Interviewer: The target is a bacterial metalloregulator, a transcription factor of the ArsR/SmtB family.

Target sequence: MQNEAALFKVLSDQTRLRMAVLLASHGETCVCRLAEALDEPDYKVSRHLGIMRSSGMVEARREGTWMYYKLVEPRHRLEECLQGCFRDCLAKHKTIKADMNRLEKATCAK

Starting antibody Fv, with heavy and light chains each numbered sequentially: VH: EVQLVESGGGLVQPGGSLRLSCAASGFTFSSYSIHWVRQAPGKGLEWVARILTGDGYTRYADSVKGRFTISADTSKNTAYLQMNSLRAEDTAVYYCSRYLPGRGYYFAVWGQGTLVTVSS VL: DIQMTQSPSSLSASVGDRVTITCRASQDIGYNLAWYQQKPGKAPKLLIYSATSLQSGVPSRFSGSRSGTDFTLTISSLQPEDFATYYCQQSYSFPPTFGQGTKVEIK

Co-folded model of the target and the binder:
Amino acid sequence: MQNEAALFKVLSDQTRLRMAVLLASHGETCVCRLAEALDEPDYKVSRHLGIMRSSGMVEARREGTWMYYKLVEPRHRLEECLQGCFRDCLAKHKTIKADMNRLEKATCAK
Amino acid sequence: EVQLVESGGGLVQPGGSLRLSCAASGFTFSSYSIHWVRQAPGKGLEWVARILTGDGYTRYADSVKGRFTISADTSKNTAYLQMNSLRAEDTAVYYCSRYLPGRGYYFAVWGQGTLVTVSS
Amino acid sequence: DIQMTQSPSSLSASVGDRVTITCRASQDIGYNLAWYQQKPGKAPKLLIYSATSLQSGVPSRFSGSRSGTDFTLTISSLQPEDFATYYCQQSYSFPPTFGQGTKVEIK
Repeated sequence: MQNEAALFKVLSDQTRLRMAVLLASHGETCVCRLAEALDEPDYKVSRHLGIMRSSGMVEARREGTWMYYKLVEPRHRLEECLQGCFRDCLAKHKTIKADMNRLEKATCAK
Repeated sequence: EVQLVESGGGLVQPGGSLRLSCAASGFTFSSYSIHWVRQAPGKGLEWVARILTGDGYTRYADSVKGRFTISADTSKNTAYLQMNSLRAEDTAVYYCSRYLPGRGYYFAVWGQGTLVTVSS
Repeated sequence: DIQMTQSPSSLSASVGDRVTITCRASQDIGYNLAWYQQKPGKAPKLLIYSATSLQSGVPSRFSGSRSGTDFTLTISSLQPEDFATYYCQQSYSFPPTFGQGTKVEIK
């Protein structure tokens, strides 16, 4: 159960949970747009994404000077079910609705 | 080079069975899900089945549940679709495909397809 | 299941024309949408992923856009090799579902 417990420890942080839900609902997103969505500084968002990446929850793609993040394709049923829950259960939470509204309006087109 | 090659298609009577193979090369087979997507002649695309390589968890379209079984042999880098109780409406070109790594469910790698004809 | 409604079912156009194809999702799917091109006797080819991102090797005349649950594939100047059938596909939730297709024919 160590791998499963580690996954839930990553998600126990509110910032990381919010990002997981945004990535599941919106799809691949750059750091700047995530930071605008969360109303947090880029450096804090990057640090949390690093934790999520080290746990195997997200992948990064470089495009020019930009880093884009996305949820890893599920390899196991638990991962698939969790990503489904982000979209089906948490996307309606008022915090996530506000995050998504800021994400949609973000002007980090670069 | 990433490749998927389907085989095993052919002509079969209603109620018959057929097993399709999808041989993979050029990528770490155990790191990706493998899907079957079919296309009836002159028609659109229909997703059929998927297997997660990490734990063998499978999903099926309602139209094939109970009749089709997807499986994988990671030692041979091959996925299979066992099709039983075949019906005329199962006539299609069957493609195996793999998602684009790390982002949603986008079919980026496709085989050439194998034709299954179910006819009296 | 999420239904994807594509329009038009077919269109005729001349080389050089600007072509648009639309796809509507039955619910909000964010940017979880792909576009495929398929020529007769060939497997589909991924053109656009994440609604707007151009797949490697695809000409820049292809572009995708989103407005709510409406998605558009645009070919800015149609070329002879673009006569094909185009499909959209949602990747938001299982099962993945496709639009019915749009056939682009030479006028």

Designer: Every structure and binding effect we discuss is a computational prediction, not a measurement.

Interviewer: If we swap in light Y49F and light S53F, does the binder hold onto the target any differently?

Designer: Yes, it is predicted to hold on far better. Light Y49 only grazes target E28 and R61, whereas F49 rests against R61. Light S53 has no lasting contact, but F53 lies against target E63 and Y68, and light S50 gains a hydrogen bond to target E28. These strand residues seem to offer a surface that aromatic rings can cover, though neither mutation can take sole credit. This mutant becomes the current lead.

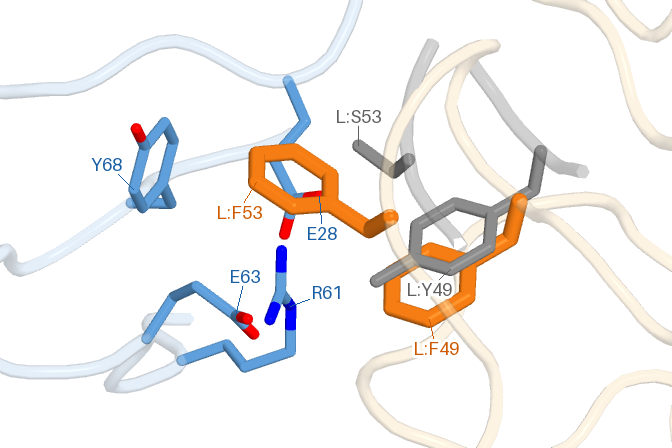
Light Y49F and S53F near target E28, R61, E63 and Y68, with old side chains gray, new ones orange and target residues blue. Throughout, dashed lines are the polar contacts of just the one model drawn; the text counts only contacts that most of the models share.

Interviewer: What is the expected affinity change for heavy G104Q with light N32Q?

Designer: A large decrease. Heavy G104, in CDR-H3, just brushes target K70, while Q104 meets target E73 and P74 and hydrogen-bonds to Q83. Light Q32 keeps the asparagine's bond to the target S25 backbone and adds contacts with A24, H26 and G27. Light D28 ends up near the similarly charged target E104, but the contacts don't really explain so large a loss. The current lead stays.

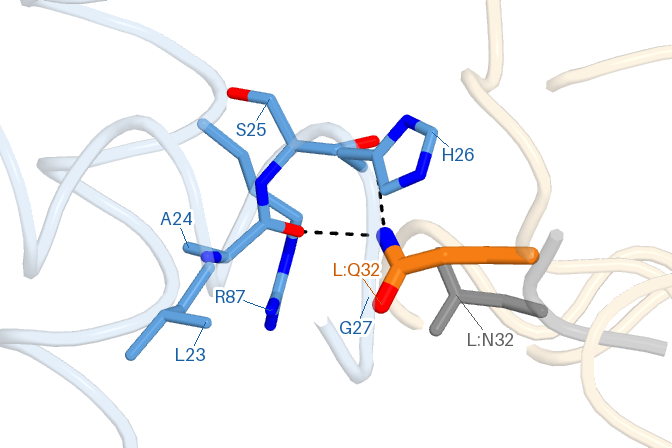
Light N32Q beside target A24, S25, H26 and G27.

Interviewer: Do light G30F and light S93D weaken the hold?

Designer: No, the modelled hold is about the same. Light G30 skims target S25 and H26, and F30 covers both, along with M100. Light D93 turns the serine's faint contact with target R87 into a salt bridge, but also sits near the negative target D88, which may offset it. Neither mutation is kept.

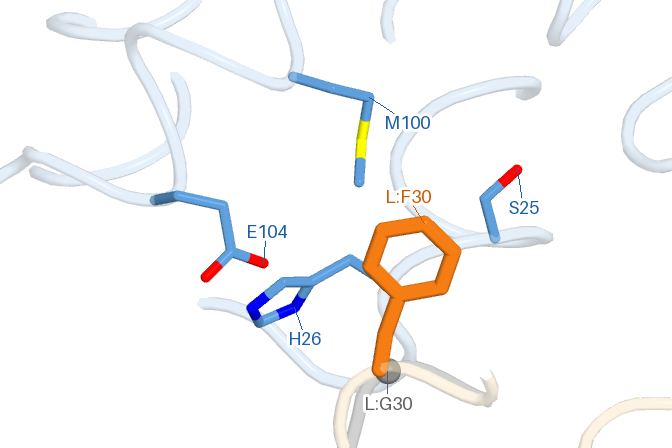
Light G30F with target S25, H26, M100 and E104.

Interviewer: Does heavy Y57W with light G30S make the binder stickier?

Designer: No, far less sticky by prediction. In the current lead, heavy Y57 in CDR-H2 leans on target R77, and light G30 is at the edge of S25 and H26. The mutant has no reliable placement on the target, so I can't say which contacts fail or which mutation is responsible.

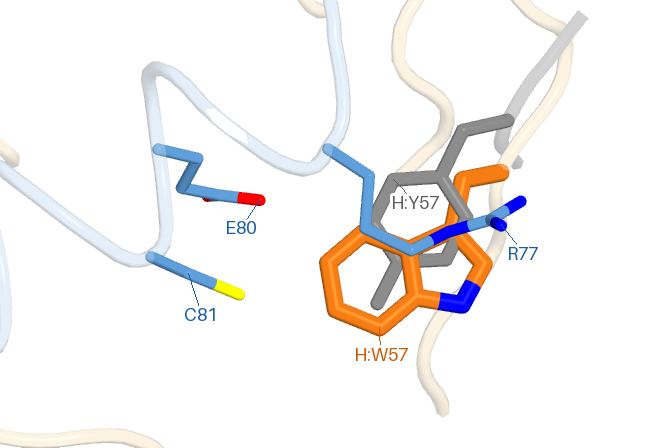
Heavy Y57W near target R77, E80 and C81.

Interviewer: With heavy R50K and heavy Y105W, does the grip change?

Designer: Yes, the computed grip is weaker. Heavy K50 keeps the arginine's salt bridge to target E80. Heavy W105 still touches target E73, P74 and Q83 and reaches R87, but lacks the tyrosine's hydrogen bonds to Q83 and the L71 and V72 backbone. The bulkier ring may fit poorly, or lysine may be a poorer partner for that glutamate. We keep the current lead.

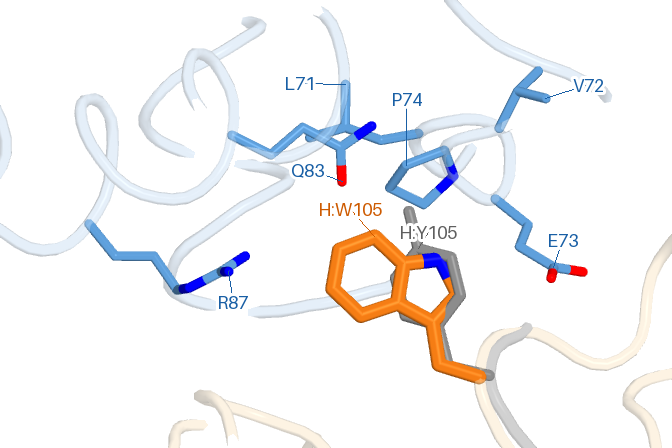
Heavy Y105W among target L71, V72, E73, P74, Q83 and R87.

Interviewer: How is affinity expected to respond to heavy S33K and light Y31T?

Designer: It falls sharply. Heavy S33 hydrogen-bonds to target E73 through both side chain and backbone, whereas K33 merely lies against it, forming no salt bridge despite the opposite charge. Light T31 retains the tyrosine's backbone pairing with target H26 and adds a bond there, while heavy G54 loses its bond to target H76. My inference is that lysine is too long for this CDR-H1 site, though the threonine could contribute.

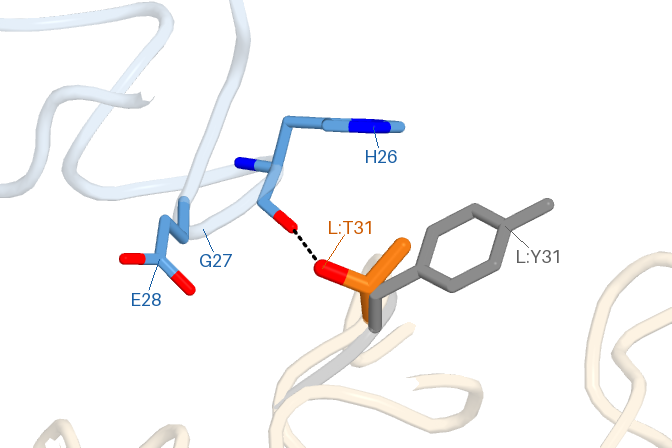
Light Y31T next to target H26, G27 and E28.

Interviewer: Is the hold reduced by heavy R50K together with heavy Y99I?

Designer: Yes, the predicted hold is greatly reduced. The current lead pairs heavy R50 with target E80 and sets the heavy Y99 ring against target E73. The mutant's binding position is too uncertain to read new contacts from. R50K has now appeared in two weaker mutants, though never alone.

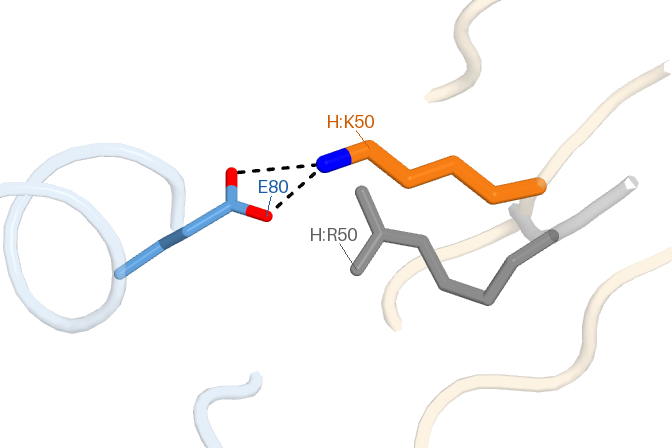
Heavy R50K and target E80.

Interviewer: Do heavy S33K and heavy Y57I make it stickier?

Designer: No, it is modelled as much less sticky. The mutations replace the serine that bonds to target E73 and the ring that lies along target R77, and no dependable complex emerges. That fits the suspicion about lysine at heavy 33, but the isoleucine may matter too.

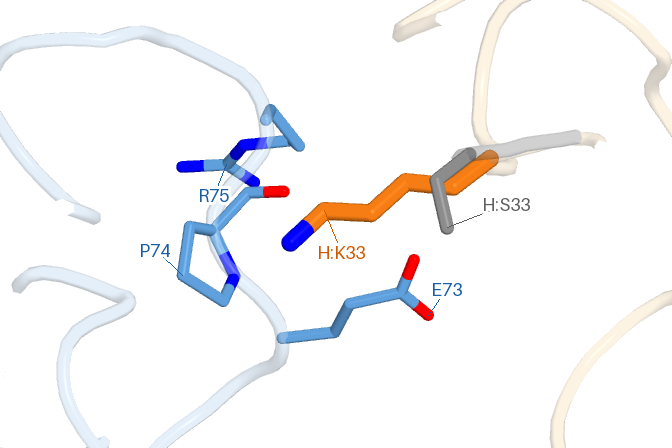
Heavy S33K laid onto the earlier design's pose, near target E73, P74 and R75.

Interviewer: If we put in heavy Y57D and light F49A, does it hold on differently?

Designer: Yes, it is predicted to lose hold. Heavy D57 adds a salt bridge to the tyrosine's contact with target R77, but sits near the negative target E80, while heavy R50 and R59 come close to the positive R77. Light A49 is too short to keep the phenylalanine's contact with target R61. The bonds from light S50 to target E28 and from the heavy S33 backbone to target E73 also go. One new salt bridge apparently can't repay all that, so the current lead stands.

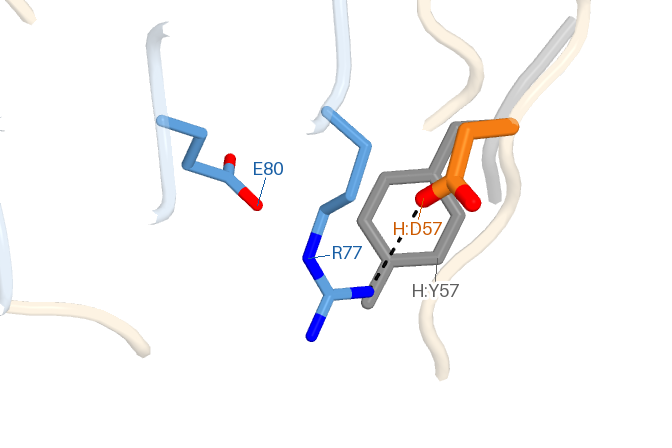
Heavy Y57D with target R77 and E80.

Interviewer: What affinity change is expected from heavy G54R and light G30D?

Designer: A steep drop. Heavy G54 bonds through its backbone to target H76, and light G30 sits lightly by target S25 and H26. The mutant doesn't settle into a trustworthy position. An arginine near target R75 might bring crowding or repulsion, but that is conjecture.

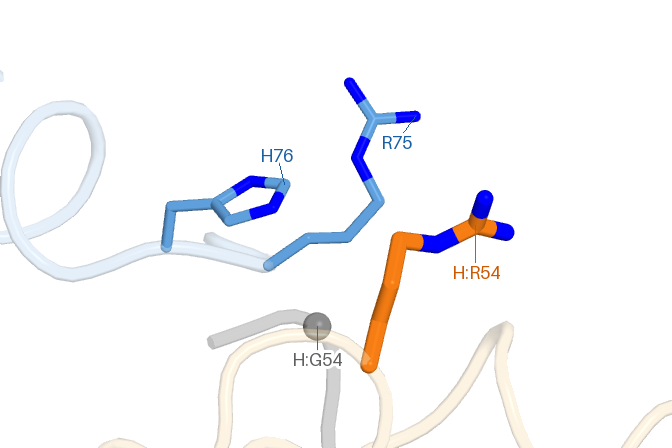
Heavy G54R laid onto the earlier design's pose, beside target R75 and H76.

Interviewer: Do light S50T and light Y92R loosen the grip?

Designer: Yes, the computed grip is far looser. Light T50 touches target E28 without the serine's hydrogen bond. Light Y92, in CDR-L3, spans target S25 and R87; R92 still bonds to R87 but gives up S25 and brings two positive charges together. Heavy R103 also comes against target R61, and heavy G54 loses its bond to target H76. Repulsion and lost ring contact are plausible causes.

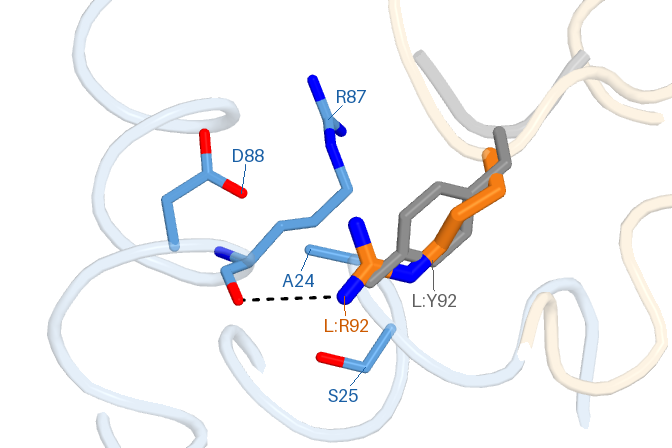
Light Y92R near target A24, S25, R87 and D88.

Interviewer: Is the binder stickier with heavy L52F and heavy Y105N?

Designer: Yes, it is predicted to be stickier. Heavy L52 touches target R75 and H76, while F52 extends across P74, R77 and E80 as well. Heavy N105 gives up the tyrosine's hydrogen bonds and only skims target E73 and P74. Heavy S33 and G54 also lose their bonds to target E73 and H76, so those bonds look dispensable here. The broader ring may outweigh the losses, though the mutations aren't tested separately. This mutant is now the current lead.

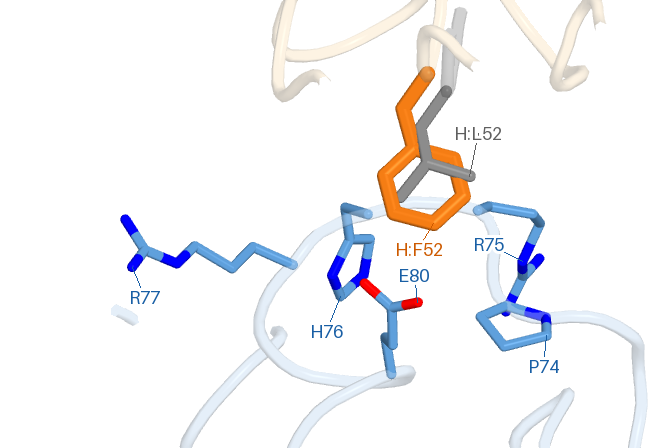
Heavy L52F against target P74, R75, H76, R77 and E80.

Interviewer: Does swapping in light F49D and light S50H change the hold?

Designer: Yes, the modelled hold is much weaker. The mutations remove the ring against target R61 and the hydroxyl bonded to target E28, and the mutant can't be placed with confidence. Aspartate might seem a natural partner for arginine, but nothing here supports that swap. The current lead is unchanged.

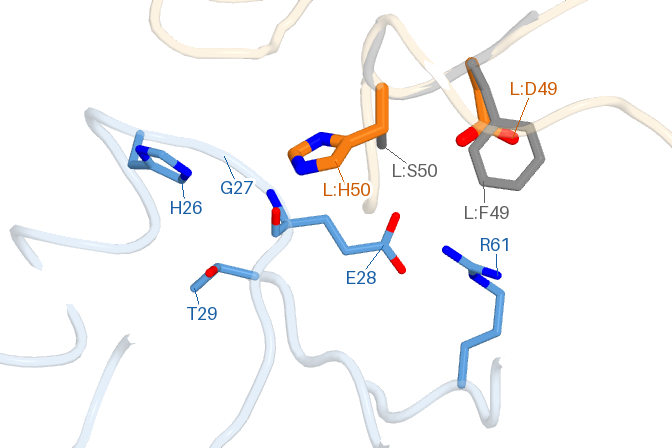
Light F49D and S50H laid onto the earlier design's pose, near target H26, G27, E28 and R61.

Interviewer: What is the expected effect on affinity of heavy S33G and light Y31R?

Designer: An increase. Heavy S33 has no stable target contact in the current lead, and neither does G33. Light R31, in CDR-L1, keeps the tyrosine's contacts with target H26, adds G27 and hydrogen-bonds to the E28 backbone. Light F53 also reaches target E28, though light D28 nears the negative target E104. Arginine's reach along this loop is the visible gain, but the glycine could help indirectly. Both mutations join the current lead.

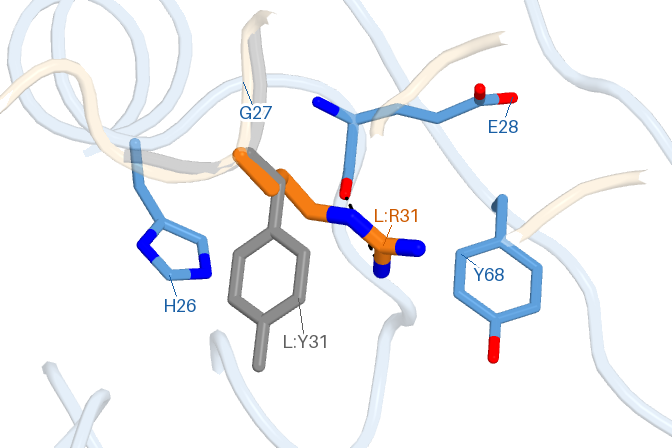
Light Y31R with target H26, G27, E28 and Y68.

Interviewer: Do heavy Y99I and heavy N105G reduce the hold?

Designer: Yes, the predicted hold is reduced. Heavy I99 touches target E73 as the tyrosine does, and heavy G105 replaces the asparagine's glancing contact with a backbone bond to E73. However, heavy G102 and R103 lose their own backbone bonds to that glutamate, suggesting that CDR-H3 shifts. Light D28's unfavorable approach to target E104 disappears, but that isn't enough. The current lead stays.

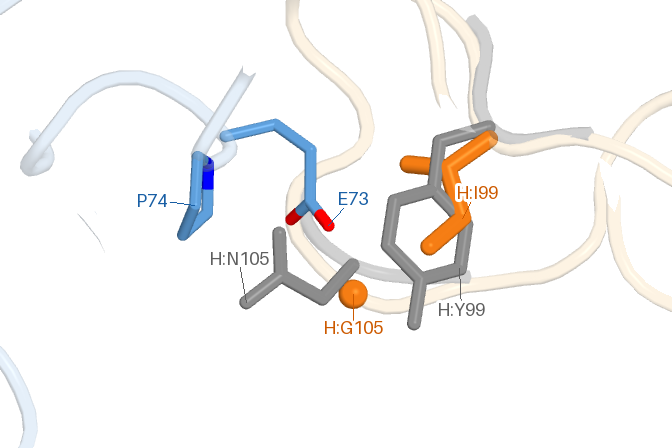
Heavy Y99I and N105G beside target E73 and P74.

Interviewer: Which design comes out best overall?

Designer: The one carrying heavy S33G, L52F and Y105N with light Y31R, Y49F and S53F. Its predicted binding is far better than the start's, and its modelled interface is confident.

Its sequence is: VH: EVQLVESGGGLVQPGGSLRLSCAASGFTFSSYGIHWVRQAPGKGLEWVARIFTGDGYTRYADSVKGRFTISADTSKNTAYLQMNSLRAEDTAVYYCSRYLPGRGNYFAVWGQGTLVTVSS VL: DIQMTQSPSSLSASVGDRVTITCRASQDIGRNLAWYQQKPGKAPKLLIFSATFLQSGVPSRFSGSRSGTDFTLTISSLQPEDFATYYCQQSYSFPPTFGQGTKVEIK

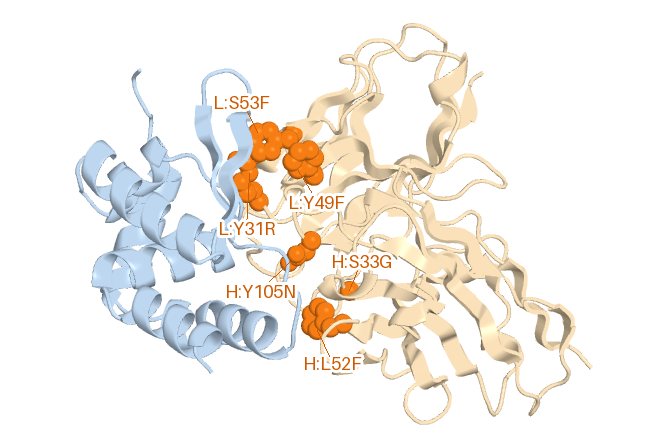
The whole final complex, target pale blue and binder pale orange, with side chains that differ from the start as orange spheres.

Interviewer: What does this target want from a binder?

Designer: The predictions favor aromatic cover: phenylalanines at light 49 and 53 over target R61, E63 and Y68, phenylalanine at heavy 52 along target P74 to E80, and tyrosines at heavy 57, heavy 99 and light 92 against target R77, E73 and R87 respectively.

They also favor well-placed polar partners. Heavy R50 and R59 pair with target E80, light R66 with target E104, and the backbone of heavy 102 to 104 with target E73. Light R31, N32 and S50 hydrogen-bond along target S25 to E28.

Since the mutations come in pairs, the cautions are tentative. The predictions favor keeping heavy 33, 54 and 104 small, and avoiding arginine opposite target R87 or aspartate in place of the rings that face target arginines. Extra contacts or a new salt bridge don't by themselves improve predicted binding, particularly with a like charge next door.